The binder covered an acidic, loop-rich patch on the UPF0250 protein HKO88_09215 from a Xanthomonadales bacterium. There, a loop emerging from a helix offered charged side chains, hydrophobic side chains and exposed backbone, with a strand close by.

Target sequence: MASVNPPKNTQNEQETLFEFPCKFPVKAMGRDEKSLEALVTGIVLRHAELWMDEPVTTIPSSSGTYLSVTVTIEATSKPQLDRIYQDLTDCEQVLIAL

Starting nanobody (VHH), numbered sequentially rather than by an antibody scheme: QVKLEESGGGLVQAGRSLRLSCAASEHTSDKYSMGWFRQAPGKERESVAVIRRSGGSTSYADSVKGRFTISRDNAKKTLYLQMNSLKPEDTAVYYCAARRYGTADWGSWGQGTQVTVSS

Here is the predicted structure of the unmutated complex.
Amino acid sequence: MASVNPPKNTQNEQETLFEFPCKFPVKAMGRDEKSLEALVTGIVLRHAELWMDEPVTTIPSSSGTYLSVTVTIEATSKPQLDRIYQDLTDCEQVLIAL
Amino acid sequence: QVKLEESGGGLVQAGRSLRLSCAASEHTSDKYSMGWFRQAPGKERESVAVIRRSGGSTSYADSVKGRFTISRDNAKKTLYLQMNSLKPEDTAVYYCAARRYGTADWGSWGQGTQVTVSS
């Protein structure tokens, strides 16, 4: 992260504070179904590439009801991230995108 | 799929430089991210450097940042790793690999080339 920061830290100053490219863990949560990891991975990788050799990870809840999928990418711009999160939000199987 | 062949490894004195090459059987610049990986004896293979598809960025492991440079020559279908200021800790078999865009897996690998850095 290079830039800091002069007018630091207000929510609407993010573009002046972001350092791209950067390592960015995209997380999506949904119900435990076999397709969730593949759906999330496919959505994210339409717009981005994995950060080096970072594996896609999936952590199930103890009950098996929910999954949290993490796809760690090289983020190259805010519009790229916005598009990823919009597509995740549009995916019915994704309950939360972080 | 794409076939990869590394060359340029060898024995080199610490502090010196070495350049690795990876010949690809097809053009890679618009379809693949390319990477260099290494595996030292008794250790797991680790990523060293990645260069993304045409116009894309490069990324490096912290242990090599500032010393190693990944590049490619698209006309020659060749990926390079310039390794400067080599240290004994850089001793490993170095592998070239390709990952098709839109996938998570490194699906093509070279055979590896040995780099040994002596004190």

In the starting complex, the target's Glu49 met binder Ser33, Arg52 and Arg53, while Glu74 on the target strand met binder Arg52 and Ser57. Binder Arg52 and Arg99 hydrogen-bonded to the target loop's backbone. Binder Ser47, Val50 and Ser59 gathered around target Met52, and binder Phe37 and Trp106 contacted target Asp53. All structures and outcomes here were computed, not measured, and may be mistaken.

## Candidate 1: S57K

S57K, in CDR2, was predicted to bind worse than the starting design. Ser57 had hydrogen-bonded to target Glu74, and with lysine no reliable binding pose emerged. Although lysine complements glutamate in charge, it may have been too long for a place where serine already reached.

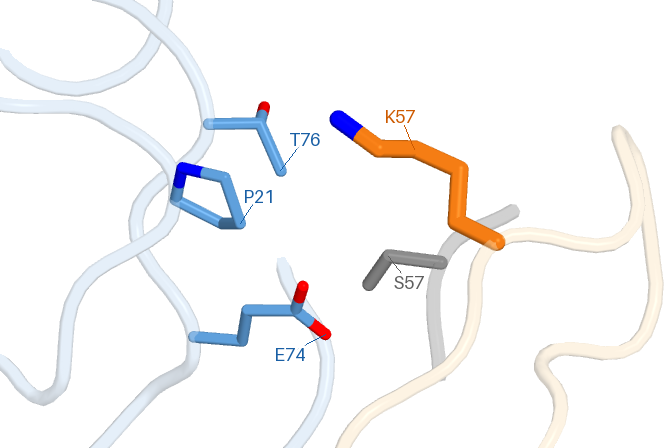
S57K beside target Pro21, Glu74 and Thr76, with the old side chain in gray, the new one in orange and target residues in blue. Only one of the repeated predictions is pictured each time, with dashes for its possible hydrogen bonds; the description keeps to bonds found in a majority of the models.

## Candidate 2: R52V, S57R, G102F

Together, R52V, S57R and G102F ranked lower than the start. Arg52 had lain against target Glu49, formed a salt bridge with Glu74 and hydrogen-bonded to the Leu50 backbone. Valine could make neither polar interaction, but the complex was uncertain, and the added bulk at binder positions 57 and 102 may also have mattered.

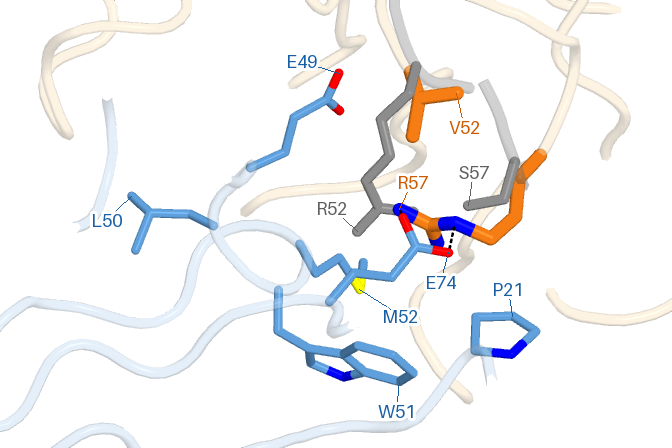
R52V and S57R near target Glu49, Leu50 and Glu74.

## Candidate 3: R52G, S57G, S59T

The combination of R52G, S57G and S59T was predicted to impair binding. The glycines removed the side chains that had engaged target Glu74, while threonine added a branch where Ser59 had rested against target Trp51 and Met52. The binder could not be placed with confidence, perhaps because CDR2 had lost contacts and gained flexibility.

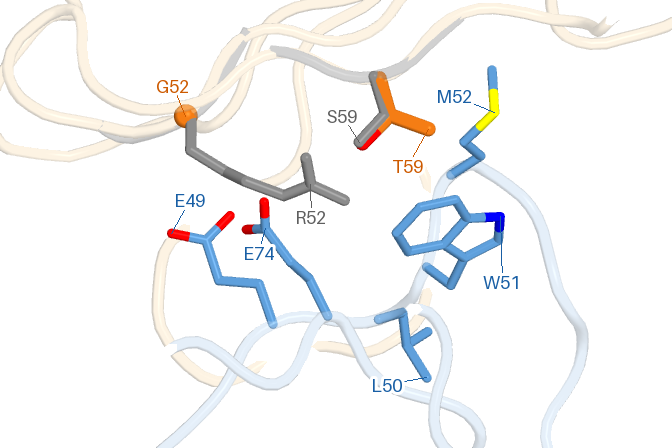
R52G and S59T laid onto the earlier pose, near target Trp51, Met52 and Glu74.

## Candidate 4: R52G

R52G alone gave a poorer predicted binder than the start. Glycine could replace neither the salt bridge to target Glu74 nor the hydrogen bond to the Leu50 backbone, and no convincing pose remained. This suggested that position 52 needed a side chain able to reach the target.

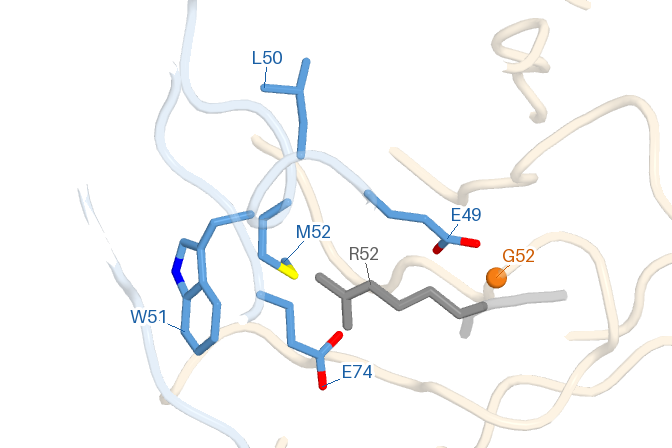
R52G beside target Glu49, Leu50, Met52 and Glu74.

## Candidate 5: R99H

In CDR3, R99H was predicted to diminish binding. Arg99 had hydrogen-bonded to the backbone of target Leu50 and Met52. Histidine, shorter and with fewer donors, probably could not span those carbonyls, though the pose was too uncertain to show this.

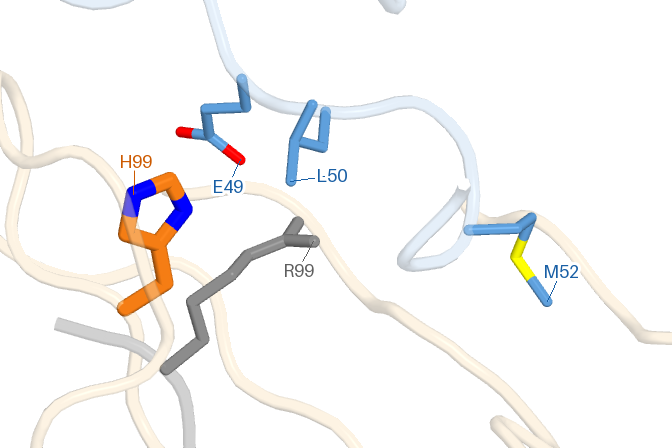
R99H beside target Glu49, Leu50 and Met52.

## Candidate 6: R53H, S59F, A104Y

With R53H, S59F and A104Y, the candidate ranked about level with the start, which remained the best design so far. The nanobody adopted a different pose. Arg53 had formed a salt bridge with target Glu49, whereas His53 only grazed target Thr89. Position 59 left target Trp51 and Met52 for Met29, Tyr66 and Ile96.

Ala104 had made little contact, but Tyr104 nestled against target Phe24, Lys78, Leu81, Asp82 and Tyr85, its backbone hydrogen-bonding to Asp82. The new aromatic rings may have favored this other surface, without any predicted gain.

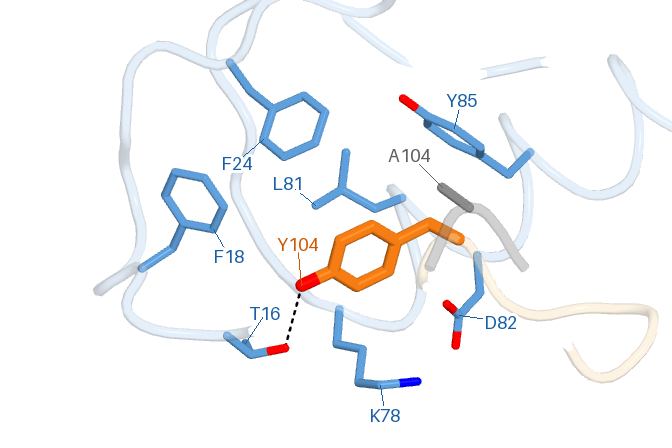
A104Y with the old binder laid onto the new pose, near target Phe24, Lys78, Leu81, Asp82 and Tyr85.

## Candidate 7: S33T, R52I, G102L

The candidate carrying S33T, R52I and G102L was predicted to bind worse than the start. Ser33 had hydrogen-bonded to target Glu49, and Gly102 had just brushed target Leu45; the new contacts were unresolved. Losing the polar interactions of Arg52 was a plausible cause, but the mutations could not be separated.

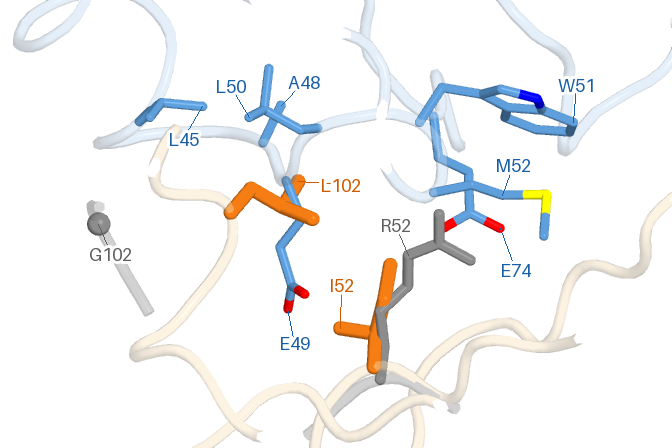
R52I and G102L laid onto the earlier pose, near target Leu45, Glu49 and Glu74.

## Candidate 8: Y101F

Y101F was predicted to improve binding and became the best design so far. Tyr101 in CDR3 had made no consistent contact, whereas Phe101 settled against target Glu49. Removing the hydroxyl may have helped the ring lie along the glutamate's nonpolar stem. Elsewhere, framework Ser47 gained packing and a hydrogen bond with target Asp53, while binder Trp106 lost its bond to that residue and Arg52 lost its bond to the target Leu50 backbone.

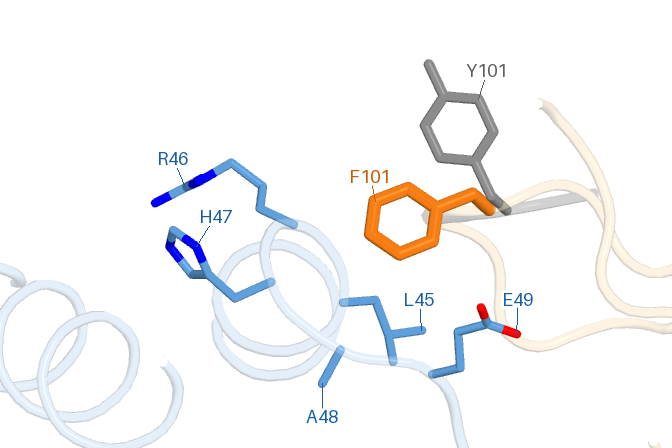
Y101F beside target Arg46, His47 and Glu49.

## Candidate 9: S59M

Added to the Y101F design, S59M ranked far lower. Ser59 had fitted against target Trp51 and Met52, and methionine left no dependable pose. Despite those hydrophobic neighbors, a long, flexible, nonpolar side chain apparently did not suit the position.

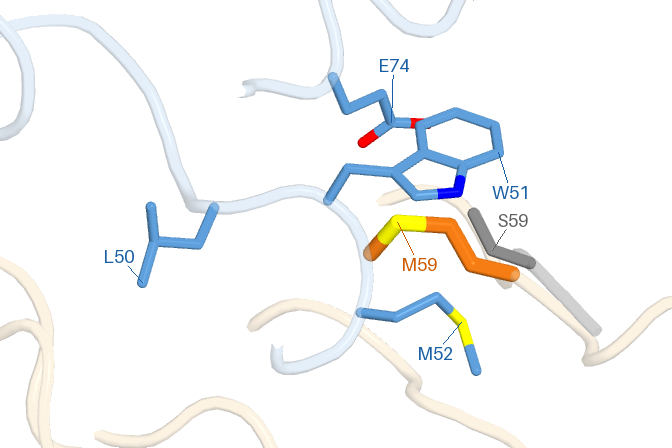
S59M beside target Trp51, Met52 and Glu74.

## Candidate 10: R99Y

R99Y made a much poorer predicted binder than the Y101F design. Arg99 had leaned on target Leu50 and bonded to the backbone of Leu50 and Met52. With tyrosine the complex was ill defined, suggesting, as histidine had, that a ring could not replace arginine's flexible reach and charged tip.

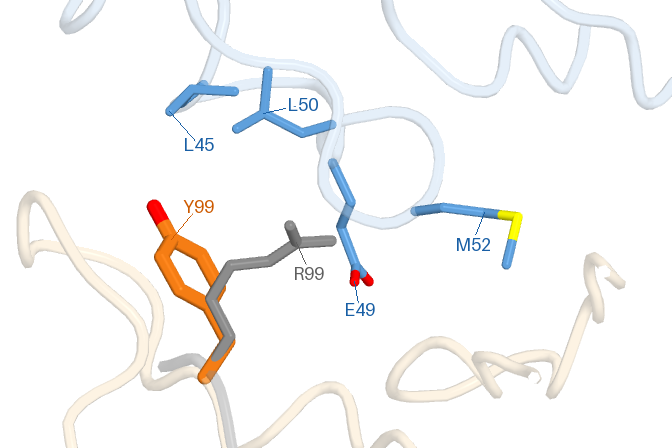
R99Y laid onto the earlier pose, near target Glu49, Leu50 and Met52.

## Candidate 11: R52Y

R52Y was predicted to boost binding and joined Y101F in the best design so far. Tyr52 gave up arginine's salt bridge to target Glu74, but kept the packing against Glu49 and Glu74 and hydrogen-bonded to the Met52 backbone. The backbone of binder Arg53 also gained a hydrogen bond to target Glu49. Position 52 therefore seemed to depend more on packing and a well-placed donor than on positive charge.

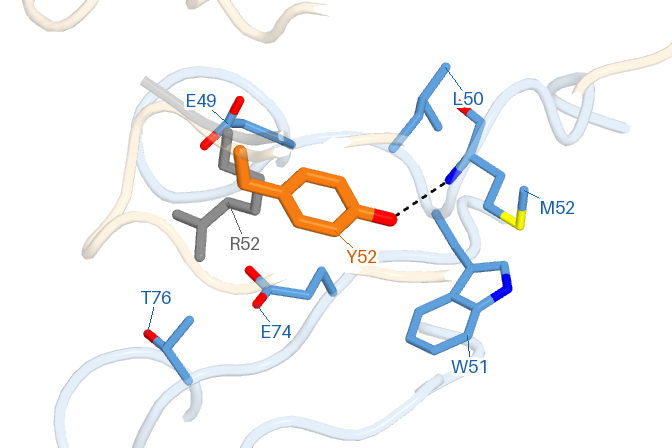
R52Y beside target Glu49, Leu50, Met52 and Glu74.

## Candidate 12: R53S, R99Y, G102W

Combining R53S, R99Y and G102W was predicted to diminish binding sharply relative to the best design so far. No trustworthy pose emerged. R99Y again removed the arginine that gripped the target loop's backbone, and had already been costly alone. Any further harm from serine near target Glu49 or tryptophan near target Leu45 could not be distinguished.

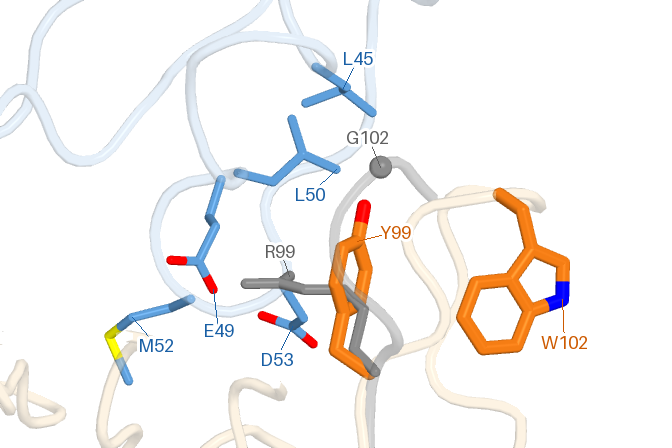
R99Y and G102W laid onto the earlier pose, near target Leu45, Leu50 and Met52.

## Candidate 13: G102P

G102P ranked far lower than the best design so far. Gly102 had only skimmed target Leu45, and the new pose was uncertain, so contacts did not explain the drop. Proline may have prevented a CDR3 backbone shape that glycine allowed.

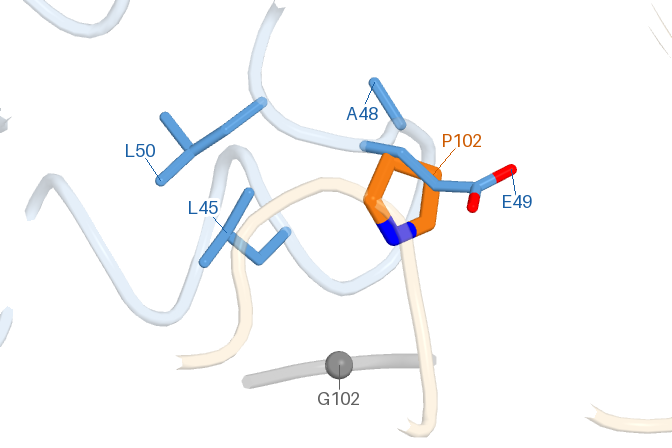
G102P laid onto the earlier pose, near target Leu45, Ala48, Glu49 and Leu50.

## Candidate 14: Y52V, S54G, W106I

With Y52V, S54G and W106I, the nanobody was predicted to bind much worse. It lost the ring and hydroxyl of Tyr52, along with the Ser54 hydroxyl that had bonded to target Glu49, and found no clear placement. Trp106 had by then made only glancing contact with target Met52 and Asp53, though it may have supported CDR3.

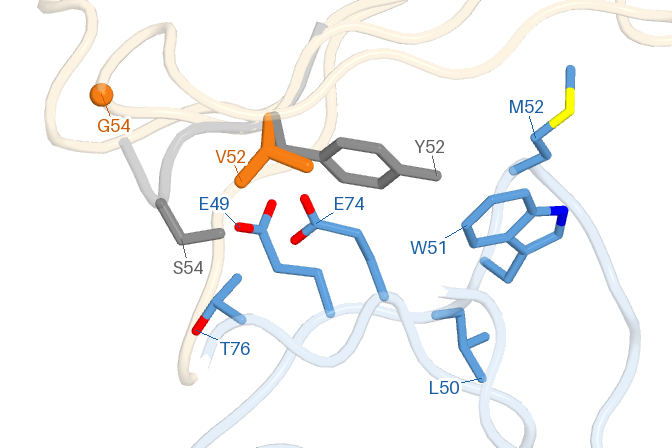
Y52V and S54G laid onto the earlier pose, near target Glu49, Met52 and Glu74.

## Candidate 15: Y52E, S54N, F101Y

Y52E, S54N and F101Y together were predicted to impair binding severely. Glutamate at position 52 probably faced repulsion from target Glu49 and Glu74, although no firm pose showed it. Asparagine also replaced a serine bonded to Glu49, and F101Y reversed an earlier gain at a ring that by now lay against target Arg46, His47 and Glu49.

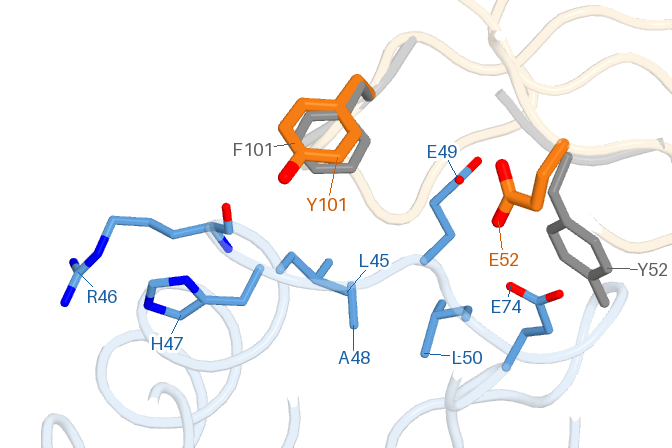
Y52E and F101Y laid onto the earlier pose, near target Arg46, His47, Glu49 and Glu74.

## Candidate 16: S33T, S59H, R100E

The candidate with S33T, S59H and R100E ranked higher, and all three mutations were carried forward with R52Y and Y101F. Thr33 in CDR1 kept the hydrogen bond to target Glu49. His59 preserved the packing against target Trp51 and Met52 and added a hydrogen bond to Glu74, as suited a polar ring. Position 100 made no lasting target contact before or after.

Binder Tyr52 also gained a bond to the target Leu50 backbone. Binder Arg53 and Arg99 formed salt bridges with target Glu49, with Arg53 giving up its backbone bond. This richer polar network may have explained the gain, but no single mutation could be credited.

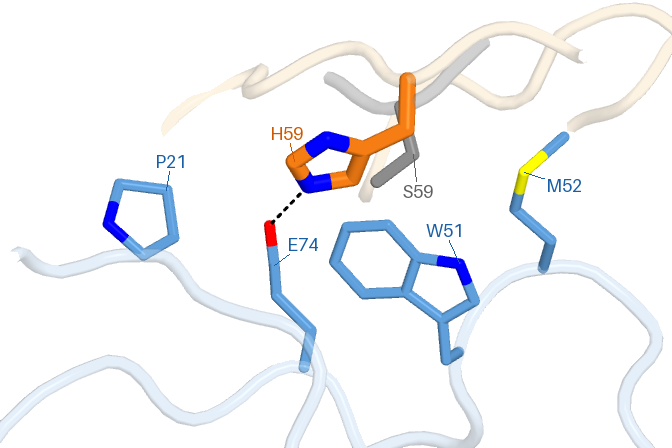
S59H beside target Pro21, Trp51, Met52 and Glu74.

## Candidate 17: Y52F

Y52F produced a far poorer predicted binder than candidate 16. Phe52 still lay against target Glu49 and Glu74, but the hydrogen bonds to the Leu50 and Met52 backbone vanished, as did the salt bridge from binder Arg99 to target Glu49. Because only a hydroxyl had been removed, this strongly suggested that ring packing alone was insufficient.

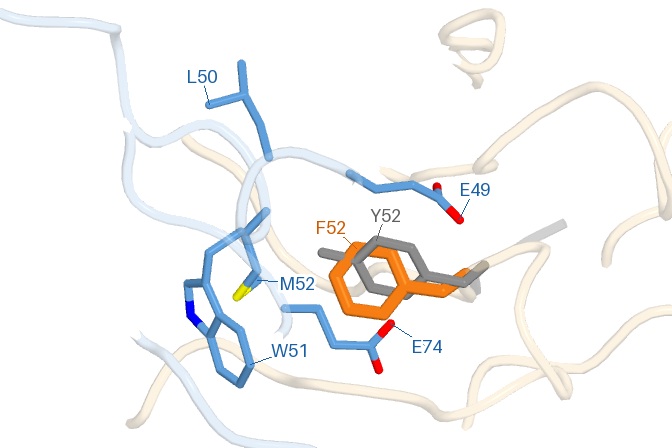
Y52F beside target Glu49, Leu50, Met52 and Glu74.

## Candidate 18: Y52S, S57V, R99D

Y52S, S57V and R99D together ranked far lower than candidate 16, and the binding pose was unresolved. Serine probably lacked tyrosine's reach to the target backbone, valine could not keep the hydrogen bond from Ser57 to target Glu74, and aspartate put a negative charge where Arg99 had paired with target Glu49.

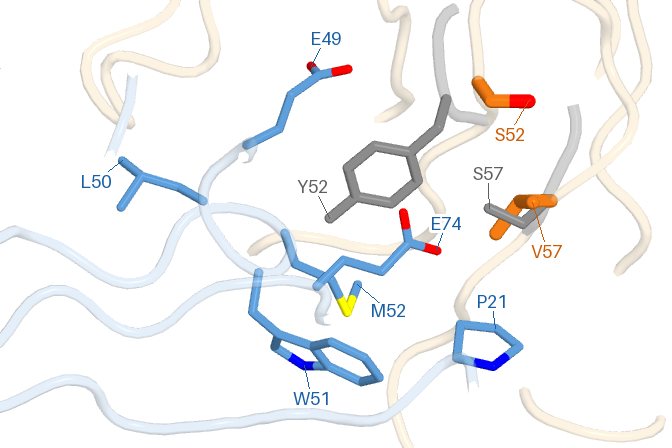
Y52S and S57V laid onto the earlier pose, near target Glu49, Leu50, Met52 and Glu74.

## The resulting design

The best design overall was candidate 16, carrying S33T, R52Y, S59H, R100E and Y101F. It was predicted to bind far better than the start, and its interface was modelled with confidence.

Final sequence: QVKLEESGGGLVQAGRSLRLSCAASEHTSDKYTMGWFRQAPGKERESVAVIYRSGGSTHYADSVKGRFTISRDNAKKTLYLQMNSLKPEDTAVYYCAAREFGTADWGSWGQGTQVTVSS

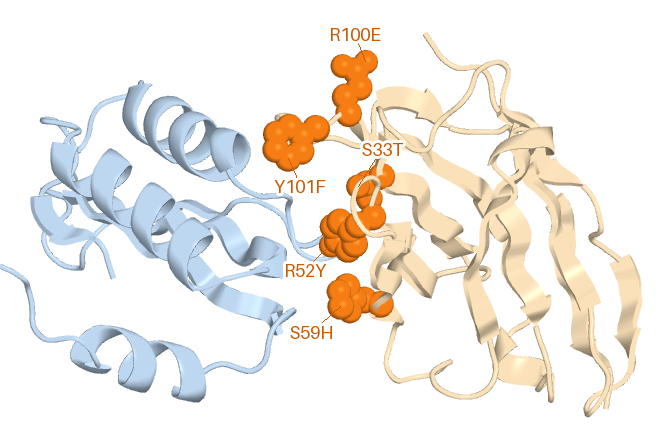
The whole final complex, with the target in pale blue, the binder in pale orange and side chains that differ from the start as orange spheres.

The predictions favored a binder that reached the backbone of target Leu50 and Met52 with long hydrogen-bond donors: tyrosine at position 52 and arginine at 99. Around these, they favored partners for the target's acids, with binder Thr33 and Arg53 at Glu49, a small Ser57 at Glu74, and framework Phe37 and Ser47 at Asp53. Phenylalanine was preferred to tyrosine at 101, against target Arg46, His47 and Glu49. Binder Val50 covered target Met52, and a polar histidine at 59 linked target Trp51, Met52 and Glu74, although its benefit was never isolated.

The predictions disfavored removing the Tyr52 hydroxyl, replacing Arg99 with a ring, and introducing glycine at 52, lysine at 57, methionine at 59 or proline at 102. Less directly, the combined mutations argued against short or aliphatic side chains at 52, and against negative charge at 52 or 99, where the binder faced the target's glutamates.